Engineer: A leucine on one of the target's helices meets three residues of the starting binder at once. The target is a KTSC domain-containing protein from an unclassified Hydrogenophaga, and the binder is a nanobody, numbered sequentially.

Target: MVLDAFACSDVRESSDVSRICYDKAERYMVIQLKTTNYHYCEIDAATVQGLLQASSKRQFFQTRIRGSGSDGPFDCRTHPIPKKYRQ

Starting nanobody: EVQLVESGGGLVQPGGSLRLSCAASGFKISRYNLAWFRQAPGKEREGVSGIYNGLDLAYYADSVKGRFTISSDNAKNTVYLQMNSLRPEDTAVYYCARAGPGSTRILTPADFEYWGKGTLVTVSS

Predicted complex (target, then binder):
């Protein structure tokens, strides 16, 4: 479970992406797809900025952030969750 | 009443610097995404830089990266644009704008609800 303590932005212009939260110092993002939260680790600010600016946030997320799922570039199974957000 | 008032424009030589200010009233800037746009004569208004105050993130058009820095001061309710290494092609009227709630494309003019009247920046020898 991700703590509610870090900064979030609601998203109005996407049918799938409803909320993006990002801790720049910890390089940790939570994205809400409809009602389900997913987390991404060691994700740089430039990638999160690209997501925020994307005309299709769904397409950007799928291709640039999720990628190959568990083999994706920011998957928290292969990139450590910051201590601040563990448990 | 929501107002955005730009200041700090002027005439500057190439390679020079200017700092623009956008004083906001009628709302708290910490709750909104704000951006700077510019419009040169005969051209369409284009996004320059924006700030996601809720996420403490900034975004820059490619043409200004490394030269311009956007910042905000919540206590003064003011957004700034520090412009360094100015070029003649930076000559334009610069506008401050506030995005609608939940709008995250902060270089897209259609997503902005409130606009200042602009401040002129001229970069010339």
């Amino acid at each position: 479970m991700v703590l509610d303590a870090f900064a979030c932005s609601d998203v109005r212009e996407s049918s799938d992406v409803s909320r993006i939260c990002y801790d720049k110092a910890e390089r940790y993002m939570v994205i809400q797809l409809k009602t389900t939260n997913y987390h991404y680790c060691e994700i740089d600010a430039a990638t999160v900025q690209g997501l925020l600016q994307a005309s299709s946030k769904r397409q950007f997320f799928q291709t640039r952030i999720r990628g190959s799922g568990s083999d994706g570039p920011f998957d928290c199974r292969t990139h450590p969750i910051p201590k601040k957000y563990r448990q | 009443e929501v107002q955005l008032v730009e200041s700090g424009g002027g005439l500057v030589q190439p390679g020079g610097s200017l700092r623009l200010s956008c004083a906001a009233s009628g709302f708290k800037i910490s709750r909104y995404n704000l951006a700077w746009f510019r419009q040169a004569p005969g051209k369409e208004r284009e996004g320059v830089s924006g700030i996601y105050n809720g996420l403490d993130l900034a975004y820059y058009a490619d043409s200004v990266k490394g030269r311009f820095t956007i910042s905000s001061d919540n206590a003064k309710n003011t957004v700034y644009l520090q412009m360094n290494s100015l070029r003649p092609e930076d000559t334009a009227v610069y506008y401050c704008a506030r995005a609608g709630p939940g709008s995250t494309r902060i270089l897209t003019p259609a997503d902005f609800e409130y606009w200042g009247k602009g401040t002129l920046v001229t970069v010339s020898s």

Analyst: That is target Leu52, touched by binder Tyr52 and Leu55 in CDR2 and Thr104 in CDR3. Every structure and binding effect here is computed, not measured. Each change is made in the nanobody and compared with the template, the best design so far.

Engineer: Is Leu55Lys/Gly100Ala/Pro101Asn predicted to make the binder less effective?

Analyst: Yes, far less, with no reliable pose. Leu55 rests on target Ala7, Cys8, Ser9 and Leu52, where a charge may be unwelcome. In CDR3, Pro101's backbone bonds to target Arg12, while Gly100 has no steady contact. No one change can be blamed.

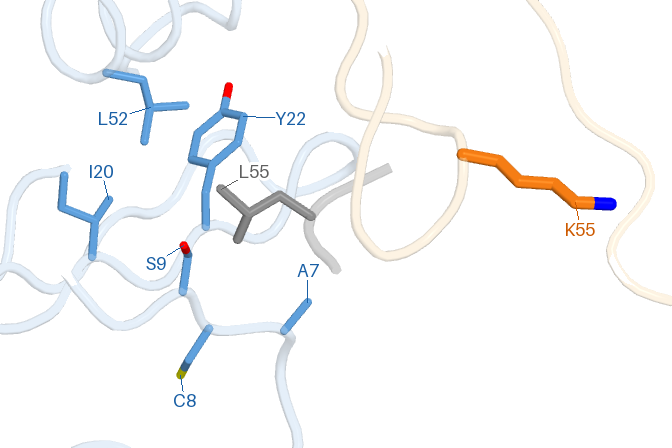
Leu55Lys overlaid on the earlier pose near target Cys8 and Leu52, with the old side chain gray, the new orange and target residues blue. Here and below, any dashes link polar atoms that lie close in one sampled model; the text follows the consensus of the predictions, so the two can differ.

Engineer: Does Gly54Lys favour or disfavour predicted binding?

Analyst: It favours it, and becomes the template. Like the glycine, this CDR2 lysine only grazes target Ala7 and Cys8. However, binder Asp56 gains a salt bridge and a backbone hydrogen bond to target Lys24, so the benefit may be indirect.

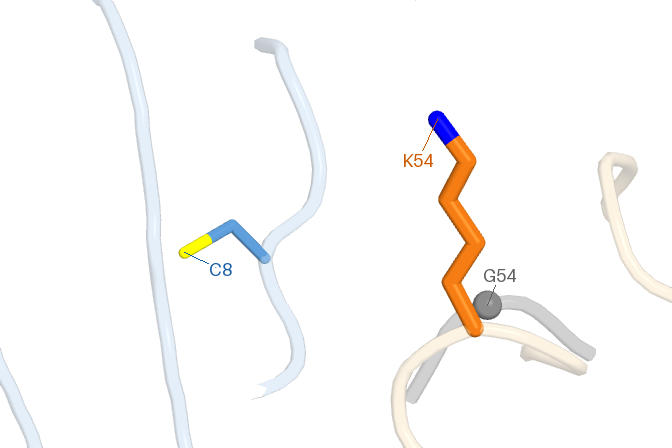
Gly54Lys beside target Cys8.

Engineer: How is Thr104Tyr expected to fare against the template?

Analyst: Far worse, with no dependable pose. Thr104 hydrogen-bonds to target Glu13, Lys57 and the Leu52 backbone, and packs against Leu52 and Lys57. A large ring probably cannot fit where that small hydroxyl side chain does.

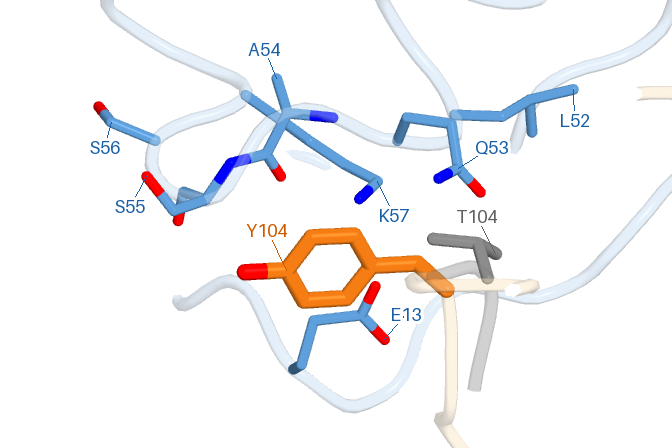
Thr104Tyr overlaid on the earlier pose near target Glu13, Leu52 and Lys57.

Engineer: Does Leu55Asn/Gly102Ala/Arg105Tyr hurt or help in the predictions?

Analyst: It hurts badly, leaving the pose uncertain. Asparagine makes a nonpolar contact polar, alanine could strain Gly102's backbone pairing with target Arg12, and tyrosine replaces the CDR3 arginine lying against target Gln53. Any could contribute.

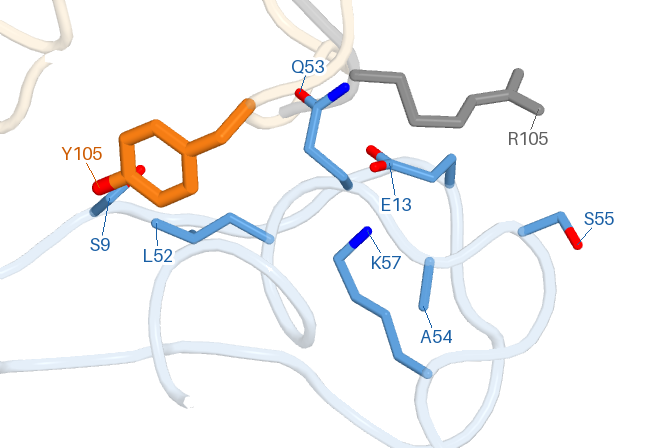
Arg105Tyr overlaid on the earlier pose near target Glu13 and Gln53.

Engineer: Does Leu55Phe/Asp56Glu/Arg105Ser weaken predicted binding?

Analyst: Yes, greatly, and no convincing pose emerges. Phenylalanine enlarges the side chain facing target Cys8, glutamate lengthens the acid paired with target Lys24, and serine may fall short of Gln53. Their effects cannot be separated.

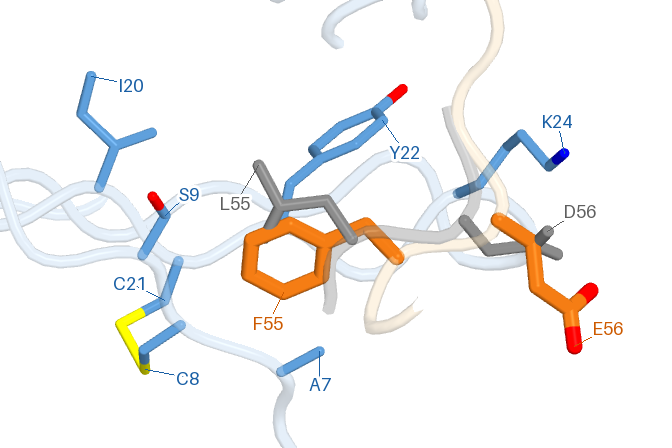
Leu55Phe/Asp56Glu overlaid on the earlier pose near target Cys8, Tyr22 and Lys24.

Engineer: Comment on whether Arg105Tyr alone favours modelled binding.

Analyst: It strongly disfavours it. This change suffices to unsettle the pose, so the earlier triple says little about its other two changes. A rigid, neutral ring seems a poor substitute for a flexible cation beside target Gln53.

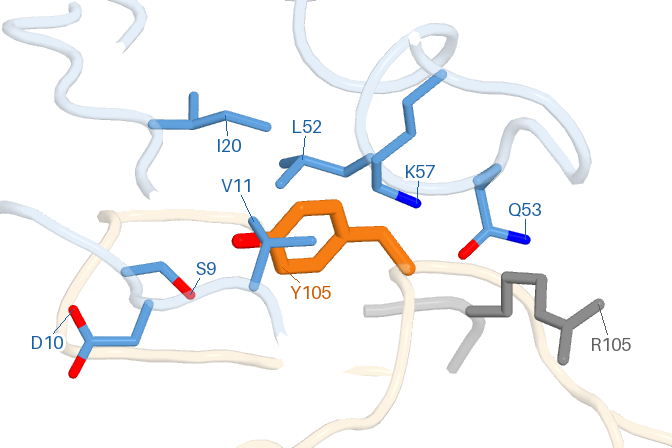
Arg105Tyr overlaid on the earlier pose near target Leu52, Gln53 and Lys57.

Engineer: How does Leu57Glu compare in the predictions?

Analyst: It fares far worse, without a trustworthy pose. Leu57, in CDR2, lies against target Tyr22, Lys24 and Val48. Burying a carboxylate there probably costs more than pairing with the lysine could repay.

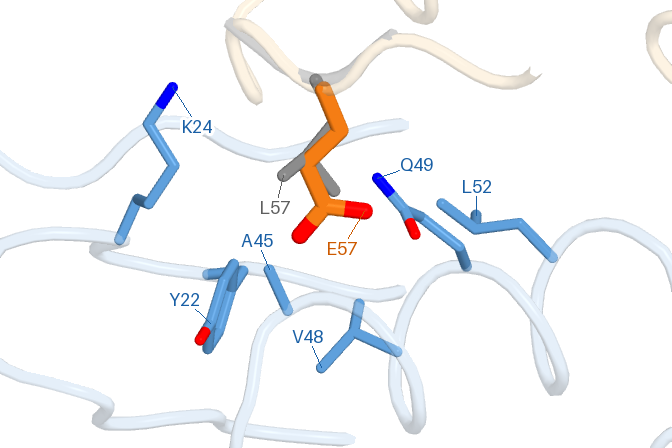
Leu57Glu overlaid on the earlier pose near target Tyr22, Lys24 and Val48.

Engineer: Say whether Leu57Phe is expected to hurt or help.

Analyst: It hurts greatly. The ring keeps leucine's partners and also reaches target Ala45, Gln49 and Leu52, so the contacts do not explain the loss. Touching more of the target need not mean fitting better.

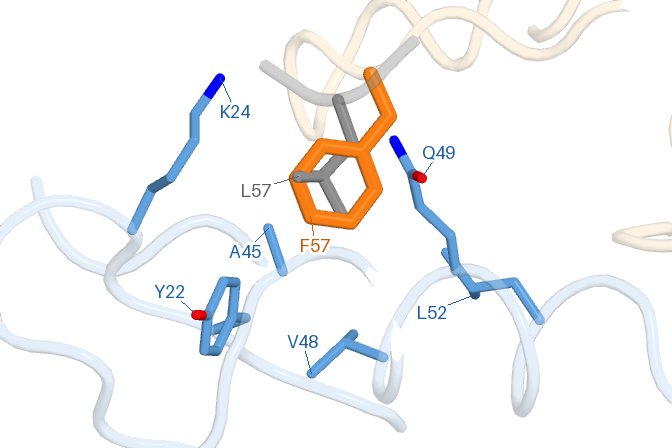
Leu57Phe among target Tyr22, Val48, Gln49 and Leu52.

Engineer: Does Arg105Lys make the binder less effective in the model?

Analyst: No, about equally effective, and the template stays. Lysine packs against target Gln53 as arginine does, suggesting that a long, positive side chain is enough.

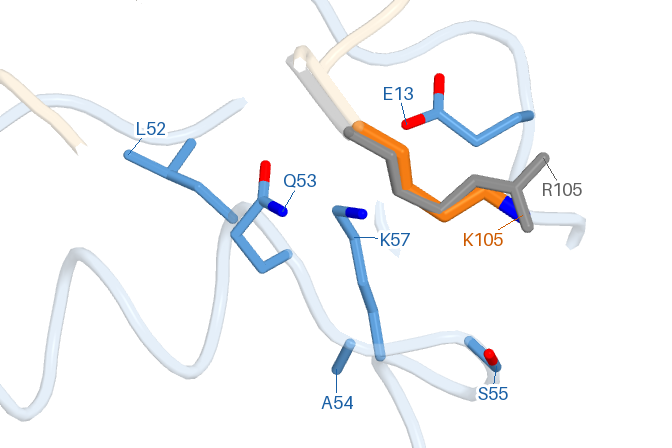
Arg105Lys beside target Gln53.

Engineer: Is Tyr52Asp/Thr104Gly/Arg105Lys predicted to favour binding?

Analyst: It heavily disfavours it, with no settled pose. Tyr52 packs on target Leu52 and hydrogen-bonds to Gln53; aspartate lacks its ring, and glycine removes Thr104's hydroxyl. Since lysine is tolerated alone, those two are the likelier causes.

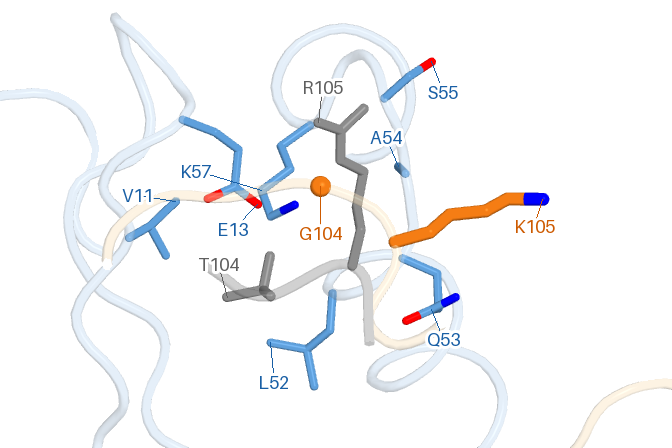
Thr104Gly/Arg105Lys overlaid on the earlier pose near target Glu13, Gln53 and Lys57.

Engineer: Briefly, how is Tyr52Arg expected to fare?

Analyst: Far worse, and its placement is uncertain. Arginine can donate hydrogen bonds, but probably covers target Leu52 less well than an aromatic ring.

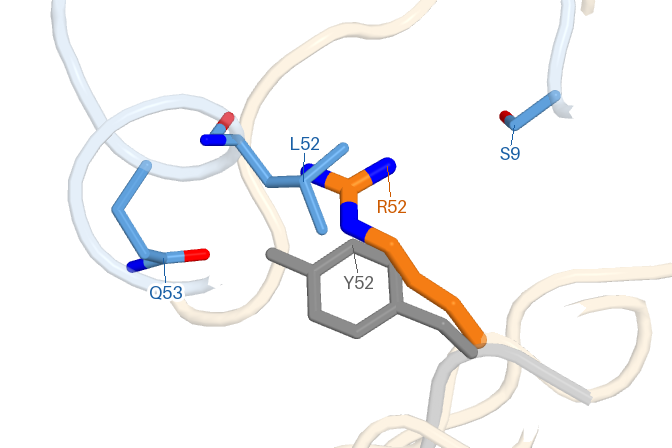
Tyr52Arg overlaid on the earlier pose near target Leu52 and Gln53.

Engineer: Does Tyr52Ile/Pro101Gln/Leu107Gln help or hurt predicted binding?

Analyst: It hurts severely, giving no credible pose. The ring against target Leu52 goes, the proline near target Arg12 becomes more flexible, and CDR3's Leu107, which only brushes Gln53, turns polar. This design isolates none of them.

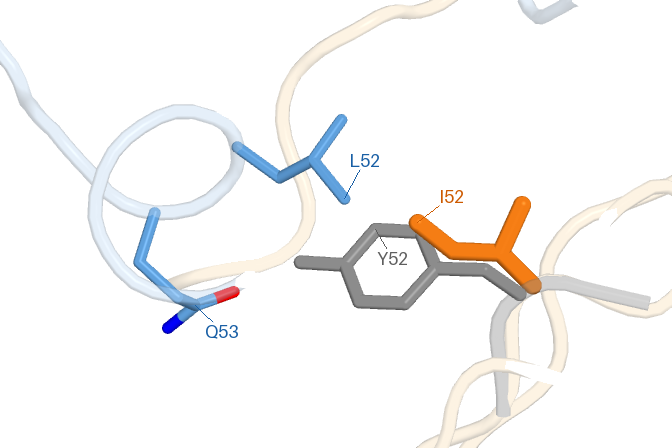
Tyr52Ile overlaid on the earlier pose near target Leu52 and Gln53.

Engineer: Is Tyr52Leu predicted to make the binder less effective?

Analyst: Yes, far less, again with no reliable pose. Leucine is nonpolar, but lacks tyrosine's flat face and its hydroxyl for target Gln53. Hydrophobicity alone appears insufficient.

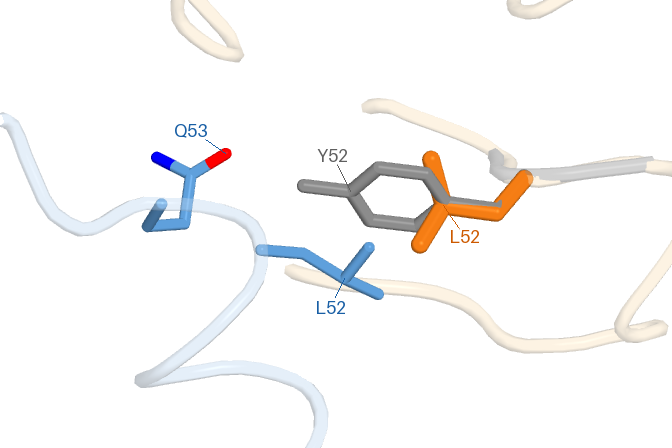
Tyr52Leu overlaid on the earlier pose near target Leu52 and Gln53.

Engineer: Does Tyr52Trp favour or disfavour binding in the model?

Analyst: It favours it, and becomes the template. The hydrogen bond to target Gln53 disappears, but the indole spreads across Gln49, Leu52 and Gln53. Given the arginine and leucine results, a broad aromatic surface seems to matter more than that bond.

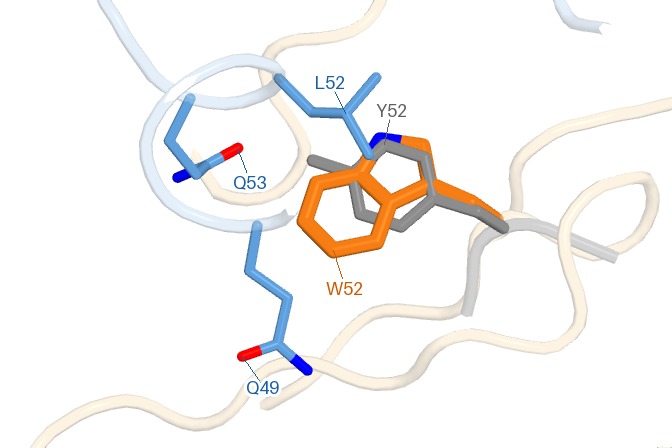
Tyr52Trp against target Gln49, Leu52 and Gln53.

Engineer: How does Ala58Pro/Ser103His/Asp111Asn fare in the predictions?

Analyst: Better, and all three carry forward. Pro58 keeps alanine's backbone bond to target Gln49 and may stiffen CDR2. In CDR3, His103 hydrogen-bonds to target Glu13, which serine only skims in the previous template. Asn111 removes a negative charge and newly brushes Glu13. Binder Leu57 also gains packing on Gln49, and Arg105 a backbone bond to Glu13. No single change can take the credit.

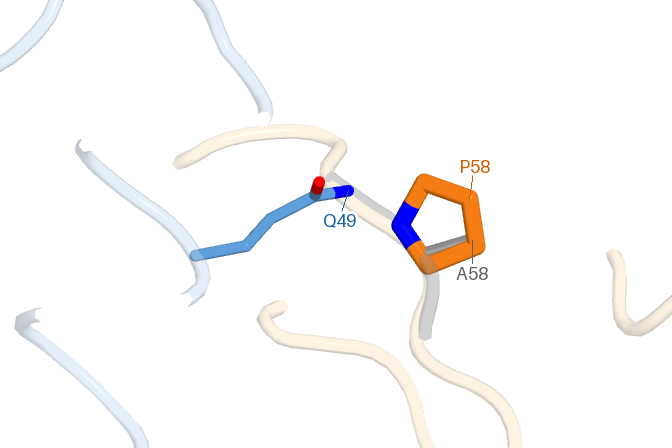
Ala58Pro beside target Gln49.

Engineer: Say whether Arg105Leu hurts or helps modelled binding.

Analyst: It hurts greatly, and the pose becomes uncertain. Besides its backbone bond to target Glu13, Arg105 now lies along Gln53, Ala54 and Ser55. Leucine is shorter and uncharged, and either difference could matter on this largely polar surface.

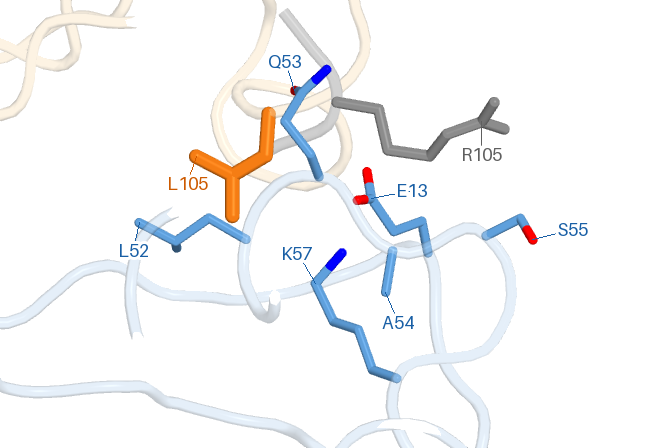
Arg105Leu overlaid on the earlier pose near target Glu13, Gln53, Ala54 and Ser55.

Engineer: Does Pro101Glu reduce predicted binding?

Analyst: No, it is about equal, so the template stays. By now Pro101 only grazes target Arg12, and glutamate does likewise, forming no salt bridge despite the opposite charges.

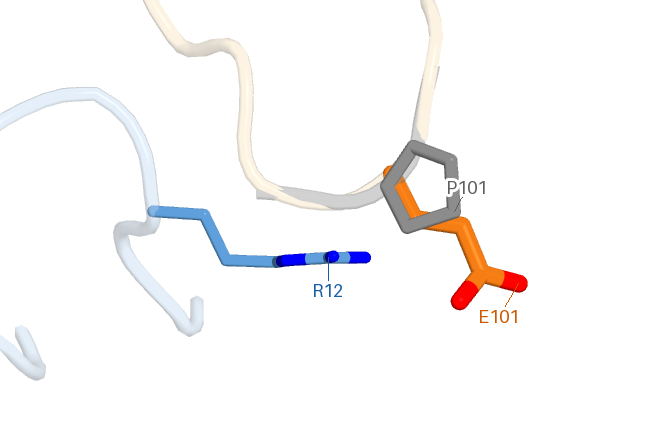
Pro101Glu near target Arg12.

Engineer: Is Arg105Pro expected to favour or disfavour binding?

Analyst: It strongly disfavours it, with no dependable pose. Proline gives up the length and charge that arginine and lysine share, and may distort the backbone that bonds to target Glu13.

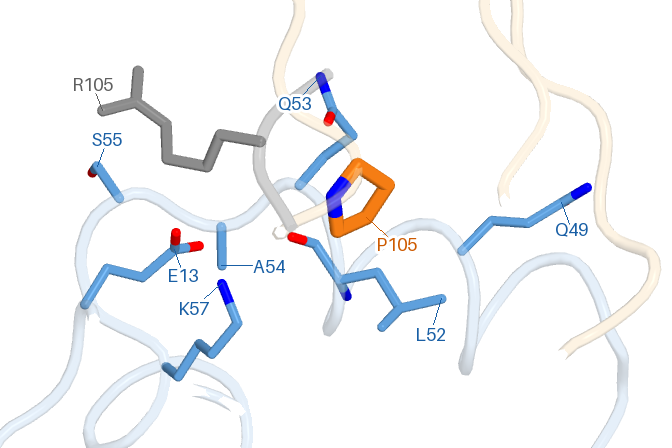
Arg105Pro overlaid on the earlier pose near target Glu13 and Gln53.

Engineer: How is Leu57Thr predicted to compare with the template?

Analyst: It fares far worse, without a convincing pose. Leu57 now packs on target Tyr22 and Gln49, and the shorter, more polar threonine probably fills that space poorly. With glutamate and phenylalanine also losing, both shape and nonpolar character seem important.

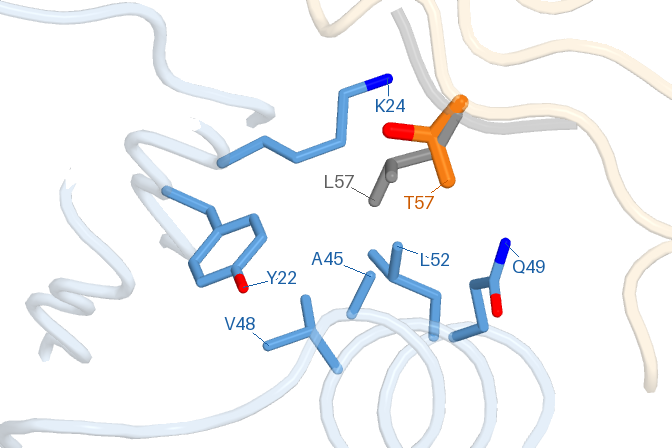
Leu57Thr overlaid on the earlier pose near target Tyr22, Val48 and Gln49.

Engineer: Which design comes out best?

Analyst: The one carrying Tyr52Trp/Gly54Lys/Ala58Pro/Ser103His/Asp111Asn. Its predicted binding is far better than the start's, and its interface is modelled with confidence.

Final nanobody: EVQLVESGGGLVQPGGSLRLSCAASGFKISRYNLAWFRQAPGKEREGVSGIWNKLDLPYYADSVKGRFTISSDNAKNTVYLQMNSLRPEDTAVYYCARAGPGHTRILTPANFEYWGKGTLVTVSS

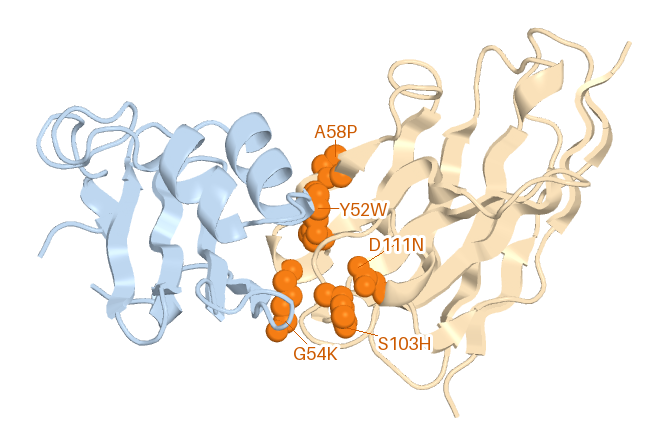
The final complex, with the target pale blue, the binder pale orange and side chains that differ from the start as orange spheres.

Engineer: What does this target want from a binder?

Analyst: In CDR2, the predictions favour a broad aromatic at 52, preferably tryptophan, over target Gln49, Leu52 and Gln53, and leucine at 57 against target Tyr22. The best design also keeps Leu55 on target Ala7, Cys8, Ser9 and Leu52, and Asp56 paired with target Lys24, though neither is changed alone. Lys54 seems to help indirectly.

In CDR3, they favour small, hydrogen-bonding Thr104 between target Glu13, Leu52 and Lys57, and a long cation, arginine or lysine, at 105. His103 bonds to Glu13, but is favoured only as a package with Pro58 and Asn111. Backbone bonds from binder Pro58, Gly102 and Ile106 reach target Gln49, Arg12 and Gln53 respectively, while position 101 tolerates glutamate.

The predictions argue against giving up the ring at 52, putting charged, smaller polar or bulkier side chains at 57, placing a large ring at 104, or losing the long, positive side chain at 105.